# Reshaping an antibody against an XRE family regulator

Our target is an XRE family transcriptional regulator from Nostocaceae.

Here is its sequence: MSNKHLLKVKRIHPKEFKLKHGLSVSEIHELSDYPPETLKHWLADEHSSRYQQPKESVLNHFGLLDLYLSAF

And here is our starting antibody Fv, with VH and VL each numbered sequentially: VH: QVQLQQSGAEVKKPGESLKISCKGSGYTSTYEGFGWVRQMPGKGLEWMGIIYPNASFIRYSPSFQGQVTISADKSISTAYMQWSSLKASDTAMYYCARGGLTLSGGDVGTVTFGIHIWGQGTMVTVSS VL: DIQMTQSPSTLSASVGDRVTITCRASQSDGNGVAWYQQKPGKAPKLLIYQASKLASGVPSRFSGSESGTEFTLTISSLQPDDFATYYCQQKVGKRTTFGQGTKLEIK

Modelled complex:
């Protein structure tokens, strides 16, 4: 086989992911399997008391989803 | 190696229904999607839509929304495209395709962005 | 709506020539474009992704570049195997669009 590349996934915040792909919360739920209420906490204004910072694993997960959606 | 095998050529009359298939084989990731591309005779490539079977997520091109139905059976790694009533203008080659992560050899996978893996195409001919 | 305009529609060239095919997008999203080669009766083959990255197994005579909303595919020295139709492709938001194609013919 040819040269190998270690997979490096560019992290993306759920808010950026939603904006980039033009997706609703319901569509992101279907794609990611995260509960809509959890998504709404990540998508809230970062100065809101309802905002929750996503863990790094979540940012990586959205990075993988971004790869697949970017082909089409 | 990931491969896409499409169902055979179809000759149909206007008004008939049709369901064509695209079966994936080889090692797959959990985020595998099946895209569909139309190519009318002598014309260019047209994106029709995509399905991600594990997420039950479907996205259509605006030009094809309501014109076709994209579906999948994830238990057999197969995507489908259906017409309820074919028109002569549906005469075209239909490709299924997949982008994203590709694993090979047992080493860390090769990452390829874009539409990397294509089926052989299904020719659909609709004539009176 | 997103449009990808390829030029030229047809390009005649000889083996050994340097050729350039251009796509202009109506919008820029910063993700770049993909380029595909298609021969008659065959499925398209990915050449370039993210504007300038070479797909696995593609000869180094192929290259891509980006300036604003203008994207180019360059073949530095044409080989007989390179006579084909070439398509660019971009995704912006929910929509994916191919250019109309450039047929590269032997002169």
């Amino acid at each position: 086989m040819s040269n190998k590349h270690l997979l490096k996934v560019k992290r993306i915040h759920p808010k950026e992911f939603k904006l980039k792909h033009g997706l609703s919360v319901s569509e992101i739920h279907e794609l990611s399997d995260y509960p809509p209420e959890t998504l709404k906490h990540w998508l809230a204004d970062e100065h809101s008391s309802r905002y929750q910072q996503p863990k790094e694993s979540v940012l990586n997960h959205f990075g993988l989803l971004d790869l697949y959606l970017s082909a089409f | 190696q990931v491969q896409l095998q499409q169902s055979g050529a179809e000759v149909k009359k206007p008004g008939e229904s049709l369901k064509i298939s695209c079966k994936g084989s080889g090692y797959t990731s959990t985020y595998e999607g099946f895209g569909w591309v139309r190519q009318m005779p002598g014309k260019g490539l047209e994106w029709m839509g995509i399905i991600y079977p594990n997420a039950s997520f479907i996205r259509y091109s605006p030009s094809f929304q309501g014109q076709v139905t994209i579906s999948a059976d994830k238990s057999i790694s197969t995507a489908y495209m259906q017409w309820s009533s074919l028109k002569a203008s549906d005469t075209a080659m239909y490709y299924c395709a997949r982008g994203g992560l590709t694993l090979s050899g047992g080493d860390v996978g090769t990452v390829t962005f874009g539409i990397h893996i294509w089926g052989q195409g299904t020719m659909v001919t609709v004539s009176s | 709506d997103i449009q990808m305009t390829q030029s030229p529609s047809t390009l005649s060239a000889s083996v050994g020539d340097r050729v350039t095919i251009t796509c202009r997008a109506s919008q820029s999203d910063g993700n770049g474009v993909a380029w595909y080669q298609q021969k008659p009766g065959k499925a398209p083959k990915l050449l370039i992704y993210q504007a300038s990255k070479l797909a696995s197994g593609v000869p180094s005579r192929f290259s891509g570049s980006e300036s604003g909303t203008e994207f180019t595919l360059t073949i530095s020295s044409l080989q007989p195997d390179d006579f084909a139709t070439y398509y660019c492709q971009q995704k912006v938001g929910k929509r994916t669009t191919f250019g109309q194609g450039t047929k590269l013919e032997i002169k």

Nothing here comes from an assay: every structure and every effect on binding is a model's prediction.

## Trial 1

We begin with S to Y at VH position 29, Y to A at VH position 31, and N to F at VL position 31. This binder is predicted to grip the target about as firmly as the start, our first baseline. The mutations redistribute aromatic rings across CDR-H1 and CDR-L1, but neither design can be placed reliably on the target, so we have no contacts to interpret. The baseline stays.

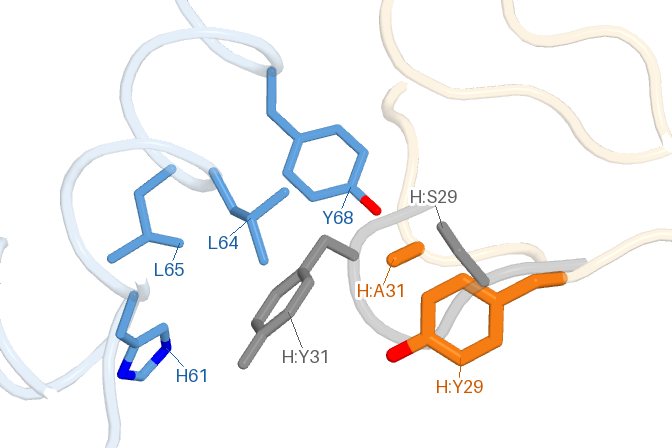
VH Y to A at position 31 and S to Y at position 29, with old side chains gray, new ones orange, and target H61, L64, L65 and Y68 blue. Throughout, dashed lines are the polar contacts of just the one model drawn; some don't hold up in repeat predictions, and the text doesn't count them.

## Trial 2

Next comes L to F at VH position 101, in CDR-H3. In the model, this change seems to do nothing for binding. One hydrophobic side chain replaces another, the antibody's placement remains uncertain, and we keep the starting design.

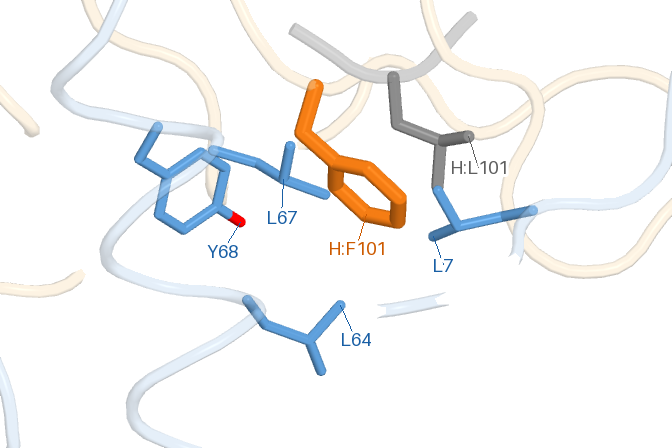
VH L to F at position 101, with target L7, L64, L67 and Y68.

## Trial 3

Now take F to L at VH position 113, also in CDR-H3. Evaluated for its effect on binding, it receives a favorable prediction and becomes the baseline. For the first time we have a pose we can read, with VH L113 resting against target L67. A smaller, branched side chain may fit this helical surface better than a ring, though we have no reliable earlier contacts to compare.

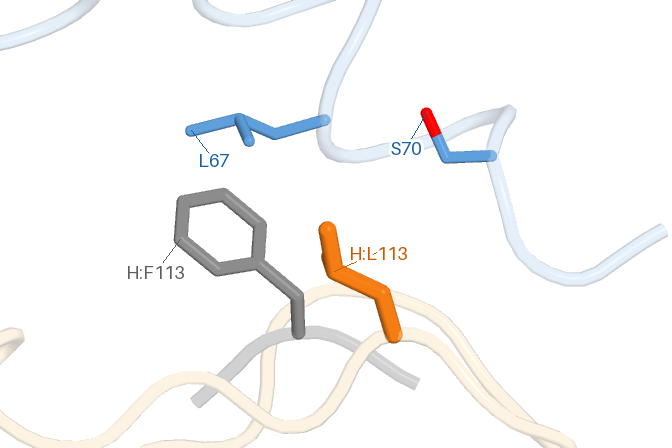
VH F to L at position 113, with target L67 and S70.

## Trial 4

Here we pair A to R at VH position 55 with K to R at VL position 94. The variant's predicted affinity increases, and we carry both forward.

In CDR-H2, the alanine simply touches target L31. Arginine keeps that contact, hydrogen bonds to the same residue's backbone, and forms a salt bridge with target D33. In CDR-L3, the other arginine preserves lysine's contact with target G22 and salt bridge to target E27, while adding a hydrogen bond to that glycine's backbone. Arginine's charge and multiple donors plausibly suit this acidic stretch, but we cannot divide the credit.

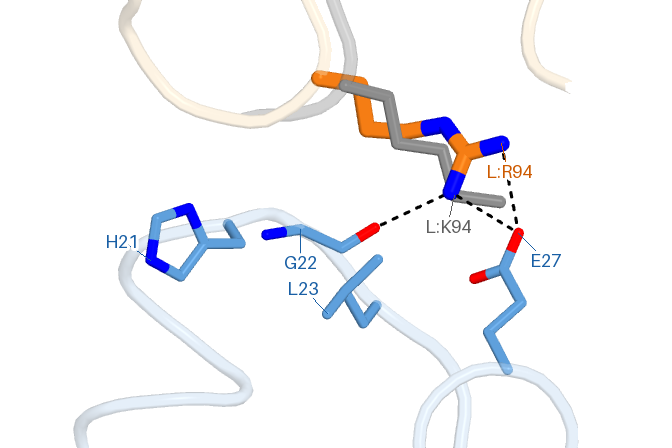
VL K to R at position 94, with target H21, G22, L23 and E27.

## Trial 5

Back in CDR-H3, we try G to R at VH position 99 and G to N at VH position 100. Modelled engagement with the target likely fades, so the glycines stay.

Both glycines only graze the target's C-terminal end. The arginine bonds to the backbone of target L67 and Y68, while the asparagine finds no lasting partner. But notice the cost: the antibody moves, VH S29 loses its hydrogen bond to target Y68, and VH Y31 lets go of target H61 and L65. New local bonds need not improve the whole interface.

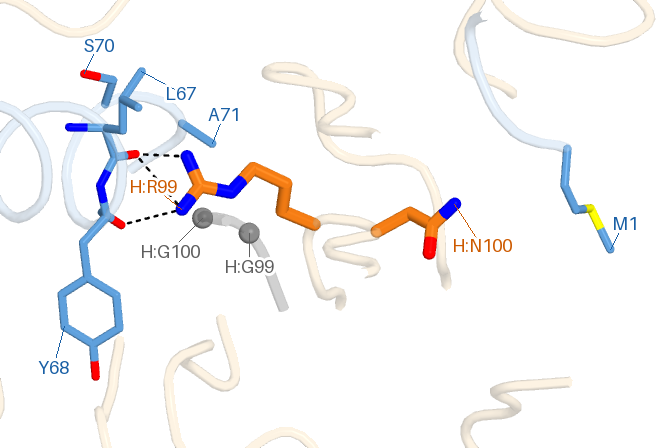
VH G to R at position 99 and G to N at position 100, with target M1, L67, Y68, S70 and A71.

## Trial 6

We now make four VH mutations in CDR-H3: L to F at position 101, G to P at 105, V to P at 108, and G to S at 114. The predicted grip is about as firm as the baseline's, so none is kept.

Where leucine touches target Y68, phenylalanine also reaches target L64 and L67. Meanwhile, VH position 108 gives up target L6, and neither the prolines nor the serine holds a contact. The pose adjusts, trading some CDR-H1 contacts for others through VH E32 and Y52. Gains and losses may simply cancel.

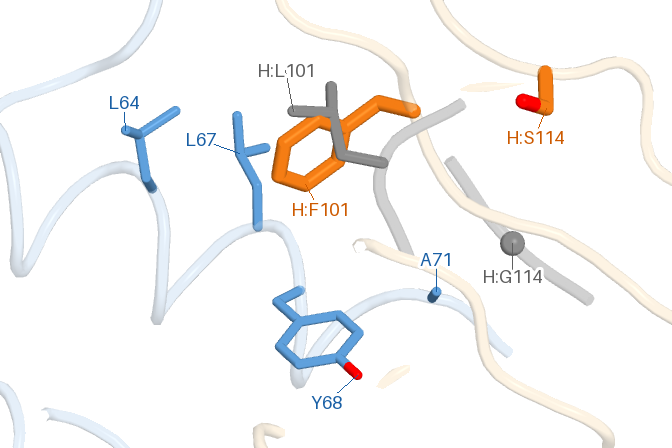
VH L to F at position 101 and G to S at position 114, with target L64, L67, Y68 and A71.

## Trial 7

Let's look at S to Y at VH position 29 alone. The change seems to make no difference to predicted binding, and the baseline stands. Serine's hydrogen bond to target Y68 gives way to a glancing touch from the ring, which suggests that this bond is dispensable.

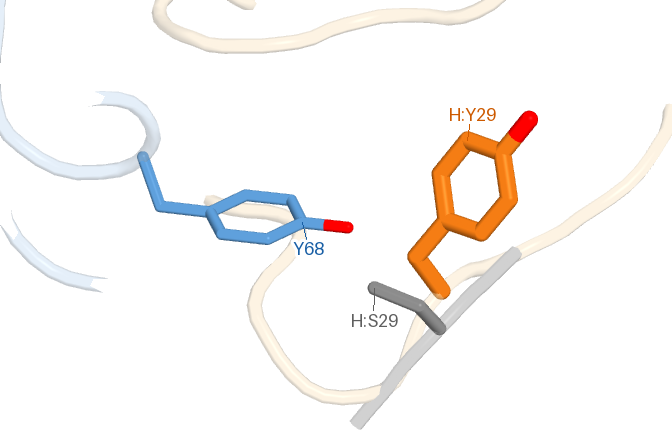
VH S to Y at position 29, with target Y68.

## Trial 8

This trial combines three VH mutations, G to E at position 35, R to T at 59 and A to G at 97, with L to F at VL position 54. The computed verdict on binding is strongly unfavorable, and we discard the set.

In the baseline, VH R59 forms a salt bridge with target E27, VH A97 lies against target F72, and VH G35 brushes that same ring. VL L54 has no stable contact. The variant cannot be placed with confidence. Losing a salt bridge, trimming a packing surface and putting charge beside a hydrophobic ring could each contribute.

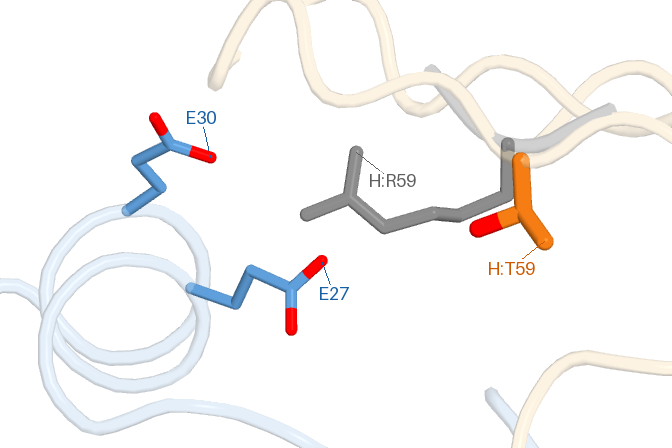
VH R to T at position 59, laid onto the baseline's pose, with target E27 and E30.

## Trial 9

Next we take E to D at VH position 32, in CDR-H1, and G to R at VH position 105, in CDR-H3. Predicted affinity rises, giving us a new baseline.

The mutated residues' own contacts don't explain it: glutamate's packing against target Y68 disappears, and neither newcomer steadily touches the target. Elsewhere, VH L101 gains packing and a backbone hydrogen bond with target L67, and the backbone of VH L113 bonds to target S70, while VL K91 leaves target L69. The benefit may be indirect.

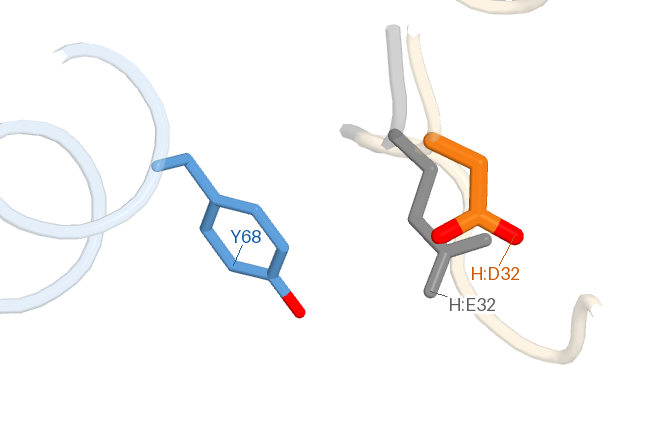
VH E to D at position 32, with target Y68.

## Trial 10

Now consider G to S at VH position 33, P to T at VH position 53, H to L at VH position 116, and D to E at VL position 29. Engagement likely intensifies, according to the model, and all four join the baseline.

None of the old residues has a steady contact. Now VH L116, in CDR-H3, meets target F72, a natural hydrophobic pairing. The backbone of VH T53 bonds to target Y68, VH S33 skims that tyrosine, and VL E29 remains unengaged. As the antibody repositions, VH D32 and Y52 also engage target Y68, although the two hydrogen bonds gained in trial 9 disappear. We cannot single out one cause.

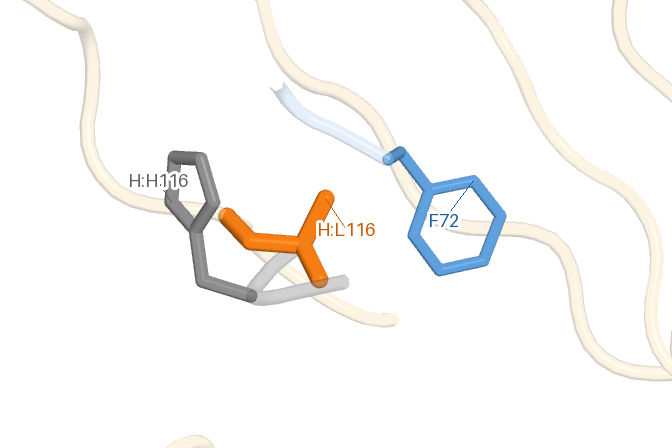
VH H to L at position 116, with target F72.

## Trial 11

Here is a single mutation in CDR-H2, Y to M at VH position 52. It yields a binder predicted to grip far less firmly, so tyrosine stays.

The tyrosine lies against target Y68 and L69 and hydrogen bonds to the latter's backbone. Methionine touches both, and even target L31, but loses that bond. The pose changes: older CDR-H1 contacts return, while VH D32, T53 and N54 all release target Y68. We can infer that a rigid ring with a hydroxyl helps hold this arrangement together.

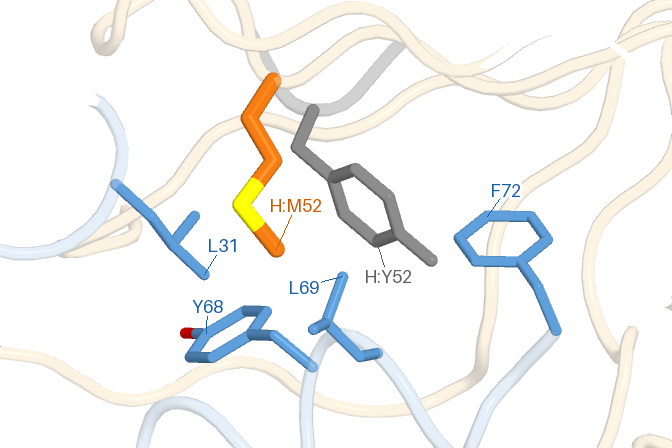
VH Y to M at position 52, with target L31, Y68, L69 and F72.

## Trial 12

What about I to E at VH position 115, in CDR-H3? The change seems to leave predicted binding where it is, and we keep the baseline. Isoleucine touches target N3 and H5 and shares a backbone hydrogen bond with the former. Glutamate scarcely reaches target N3, and VL K91 also loses its bond to target H21. Those contacts apparently carry little weight.

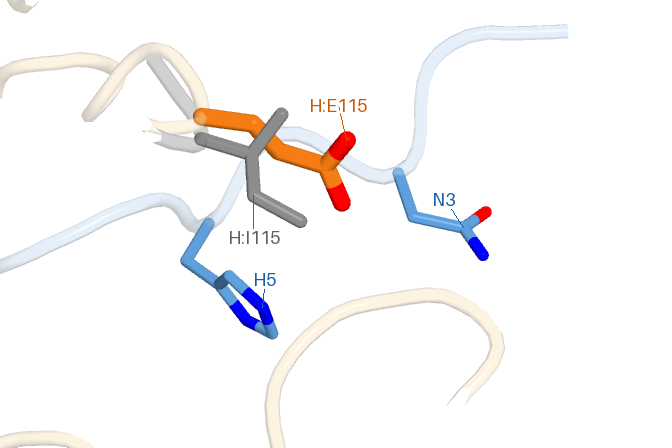
VH I to E at position 115, with target N3 and H5.

## Trial 13

We turn to four VH mutations: Y to F at position 52, F to L at 57, R to Y at 59, and L to I at 101. The prediction for binding comes back unfavorable, and none is kept.

Each gives something up. VH F52 retains its packing but, lacking a hydroxyl, loses the bond to target L69. VH L57 keeps target L31 but drops target L23, E27 and E30. VH Y59 lacks arginine's bond to the backbone of target H21, and VH I101 misses target L67. Even modest losses may add up.

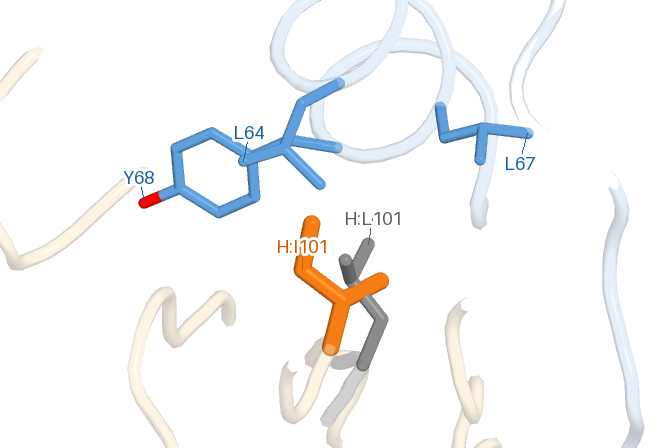
VH L to I at position 101, with target L64, L67 and Y68.

## Trial 14

Next are Y to L at VH position 31 and G to F at VH position 114. Predicted affinity is maintained, so the baseline holds.

Leucine covers target L64 and Y68 just as tyrosine does. Where glycine only brushes target N3, phenylalanine settles against target H5, L7 and A71, and its backbone bonds to that histidine. VH L113 also picks up target L6. The contacts don't tell us why this richer interface brings no gain.

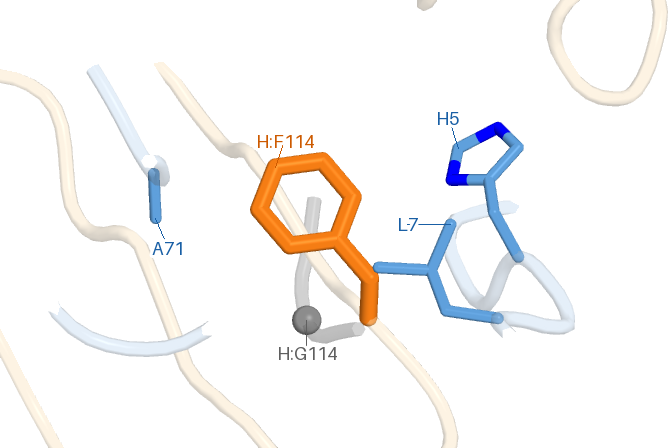
VH G to F at position 114, with target H5, L7 and A71.

## Trial 15

We revisit L to F at VH position 101, alone on the current baseline. Modelled engagement likely remains steady, and we keep leucine. Both side chains cover target L64, L67 and Y68, although in the variant VH Y31 loses target L64. This hydrophobic patch appears to accept either shape.

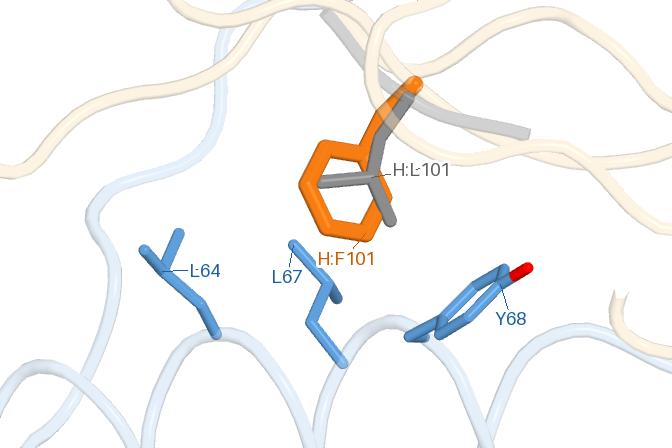
VH L to F at position 101, with target L64, L67 and Y68.

## Trial 16

Now we combine R to K at VH position 59 with L to Q at VH position 101. This binder is expected to grip less firmly, and we set it aside.

Lysine keeps the charge but loses arginine's bond to the backbone of target H21. Glutamine abandons target L64, L67 and Y68, and the pose moves, bringing VH L113 against target S70. A polar amide is plausibly a poor match for that greasy patch, but either mutation could be responsible.

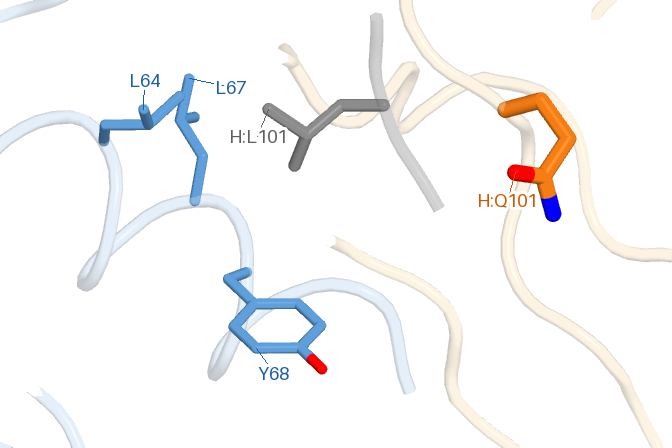
VH L to Q at position 101, with target L64, L67 and Y68.

## Trial 17

Take Y to D at VH position 52, R to F at VH position 55, and K to R at VL position 91. Together they seem to hurt predicted binding badly, and the baseline stays.

No dependable pose remains, so we can only ask what is at stake. Aspartate removes the ring that meets target Y68 and L69. Phenylalanine cannot reproduce arginine's salt bridge to target D33 or its bond to the backbone of target E30. And replacing VL K91 may disturb its bonds to target H21 and L69. Trial 11 makes VH position 52 a suspect, without clearing the others.

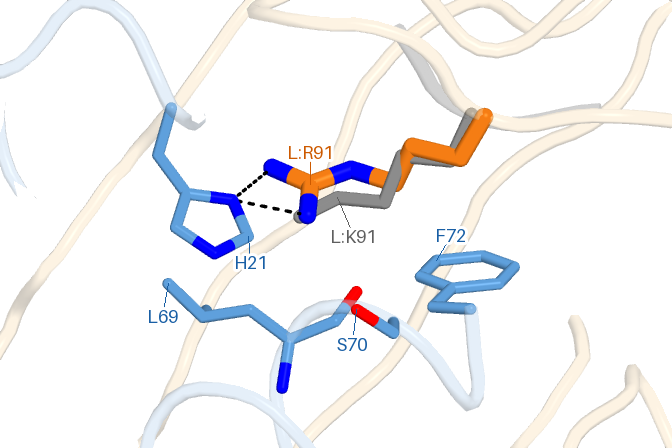
VL K to R at position 91, with target H21, L69, S70 and F72.

## Trial 18

Here we have N to R at VH position 54, S to I at VL position 56, and T to R at VL position 96. The computed call on binding is favorable, and we keep all three.

In CDR-L3, threonine hardly reaches target F72, whereas the longer arginine lies against it and bonds to the backbone of target L69 and F72. Since the target chain ends there, positive charge may be welcome. VH R54 preserves asparagine's contact with target Y68. In CDR-L2, isoleucine packs against target H5, replacing serine's backbone bond there and its contact with target N3. Hydrogen bonds from VH T53 and VL K91 also disappear. VL R96 is a tempting explanation, but it is never tried alone.

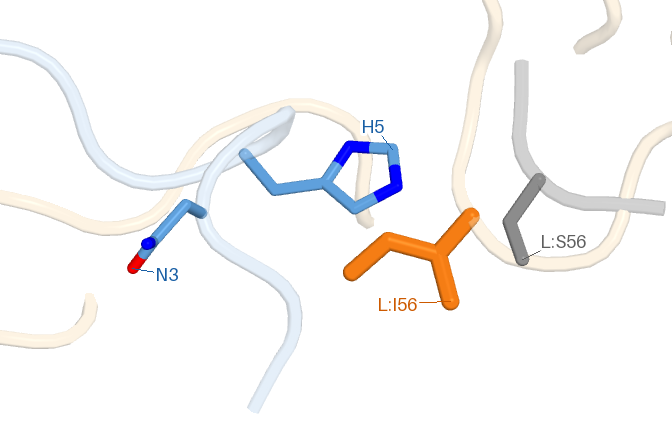
VL S to I at position 56, with target N3 and H5.

## What this target wants from a binder

Trial 18 gives our best design, predicted to bind far better than the start, with an interface modelled at moderate confidence.

Here is its sequence: VH: QVQLQQSGAEVKKPGESLKISCKGSGYTSTYDSFGWVRQMPGKGLEWMGIIYTRRSFIRYSPSFQGQVTISADKSISTAYMQWSSLKASDTAMYYCARGGLTLSRGDVGTVTLGILIWGQGTMVTVSS VL: DIQMTQSPSTLSASVGDRVTITCRASQSEGNGVAWYQQKPGKAPKLLIYQASKLAIGVPSRFSGSESGTEFTLTISSLQPDDFATYYCQQKVGRRRTFGQGTKLEIK

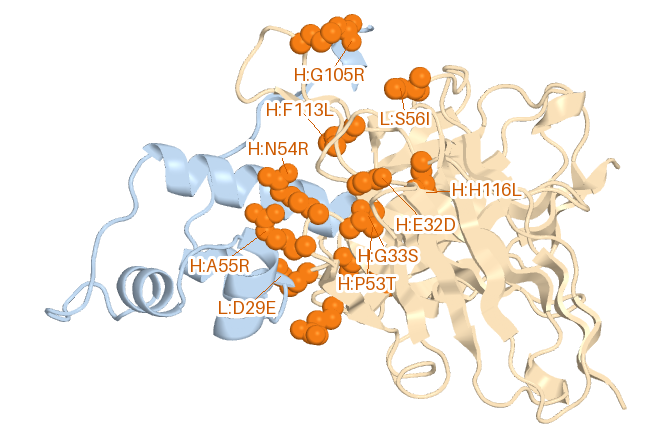
The whole final complex, with the target pale blue, the binder pale orange, and side chains that differ from the start as orange spheres.

So what do the predictions favor? First, a largely hydrophobic pocket for target F72. Ours is lined by VH V37, W47, I50, A97, L116 and W118 and VL Y36, with VL K91 and R96 adding long, basic side chains.

Second, they favor covering the target helix from L64 to L69. Tyrosine at VH position 52 has the clearest support, supplying both packing and a hydrogen bond. VH position 101 takes leucine or phenylalanine about equally well.

Third, they favor arginines at VH position 55 and VL position 94, facing the acidic target stretch of E27, E30 and D33, with the broad ring of VH F57 alongside. CDR-H3 also pairs its backbone with target H5, L7 and V9, and within that segment VH position 113 fares better as leucine than as phenylalanine.

The predictions argue most directly against replacing VH Y52. From combined mutations, and so with less certainty, they also discourage enlarging VH G99 and G100, placing an acid at VH position 35, making VH position 101 polar, or giving up VH R55 or R59. Throughout, they favor a good fit across the whole interface over simply adding contacts.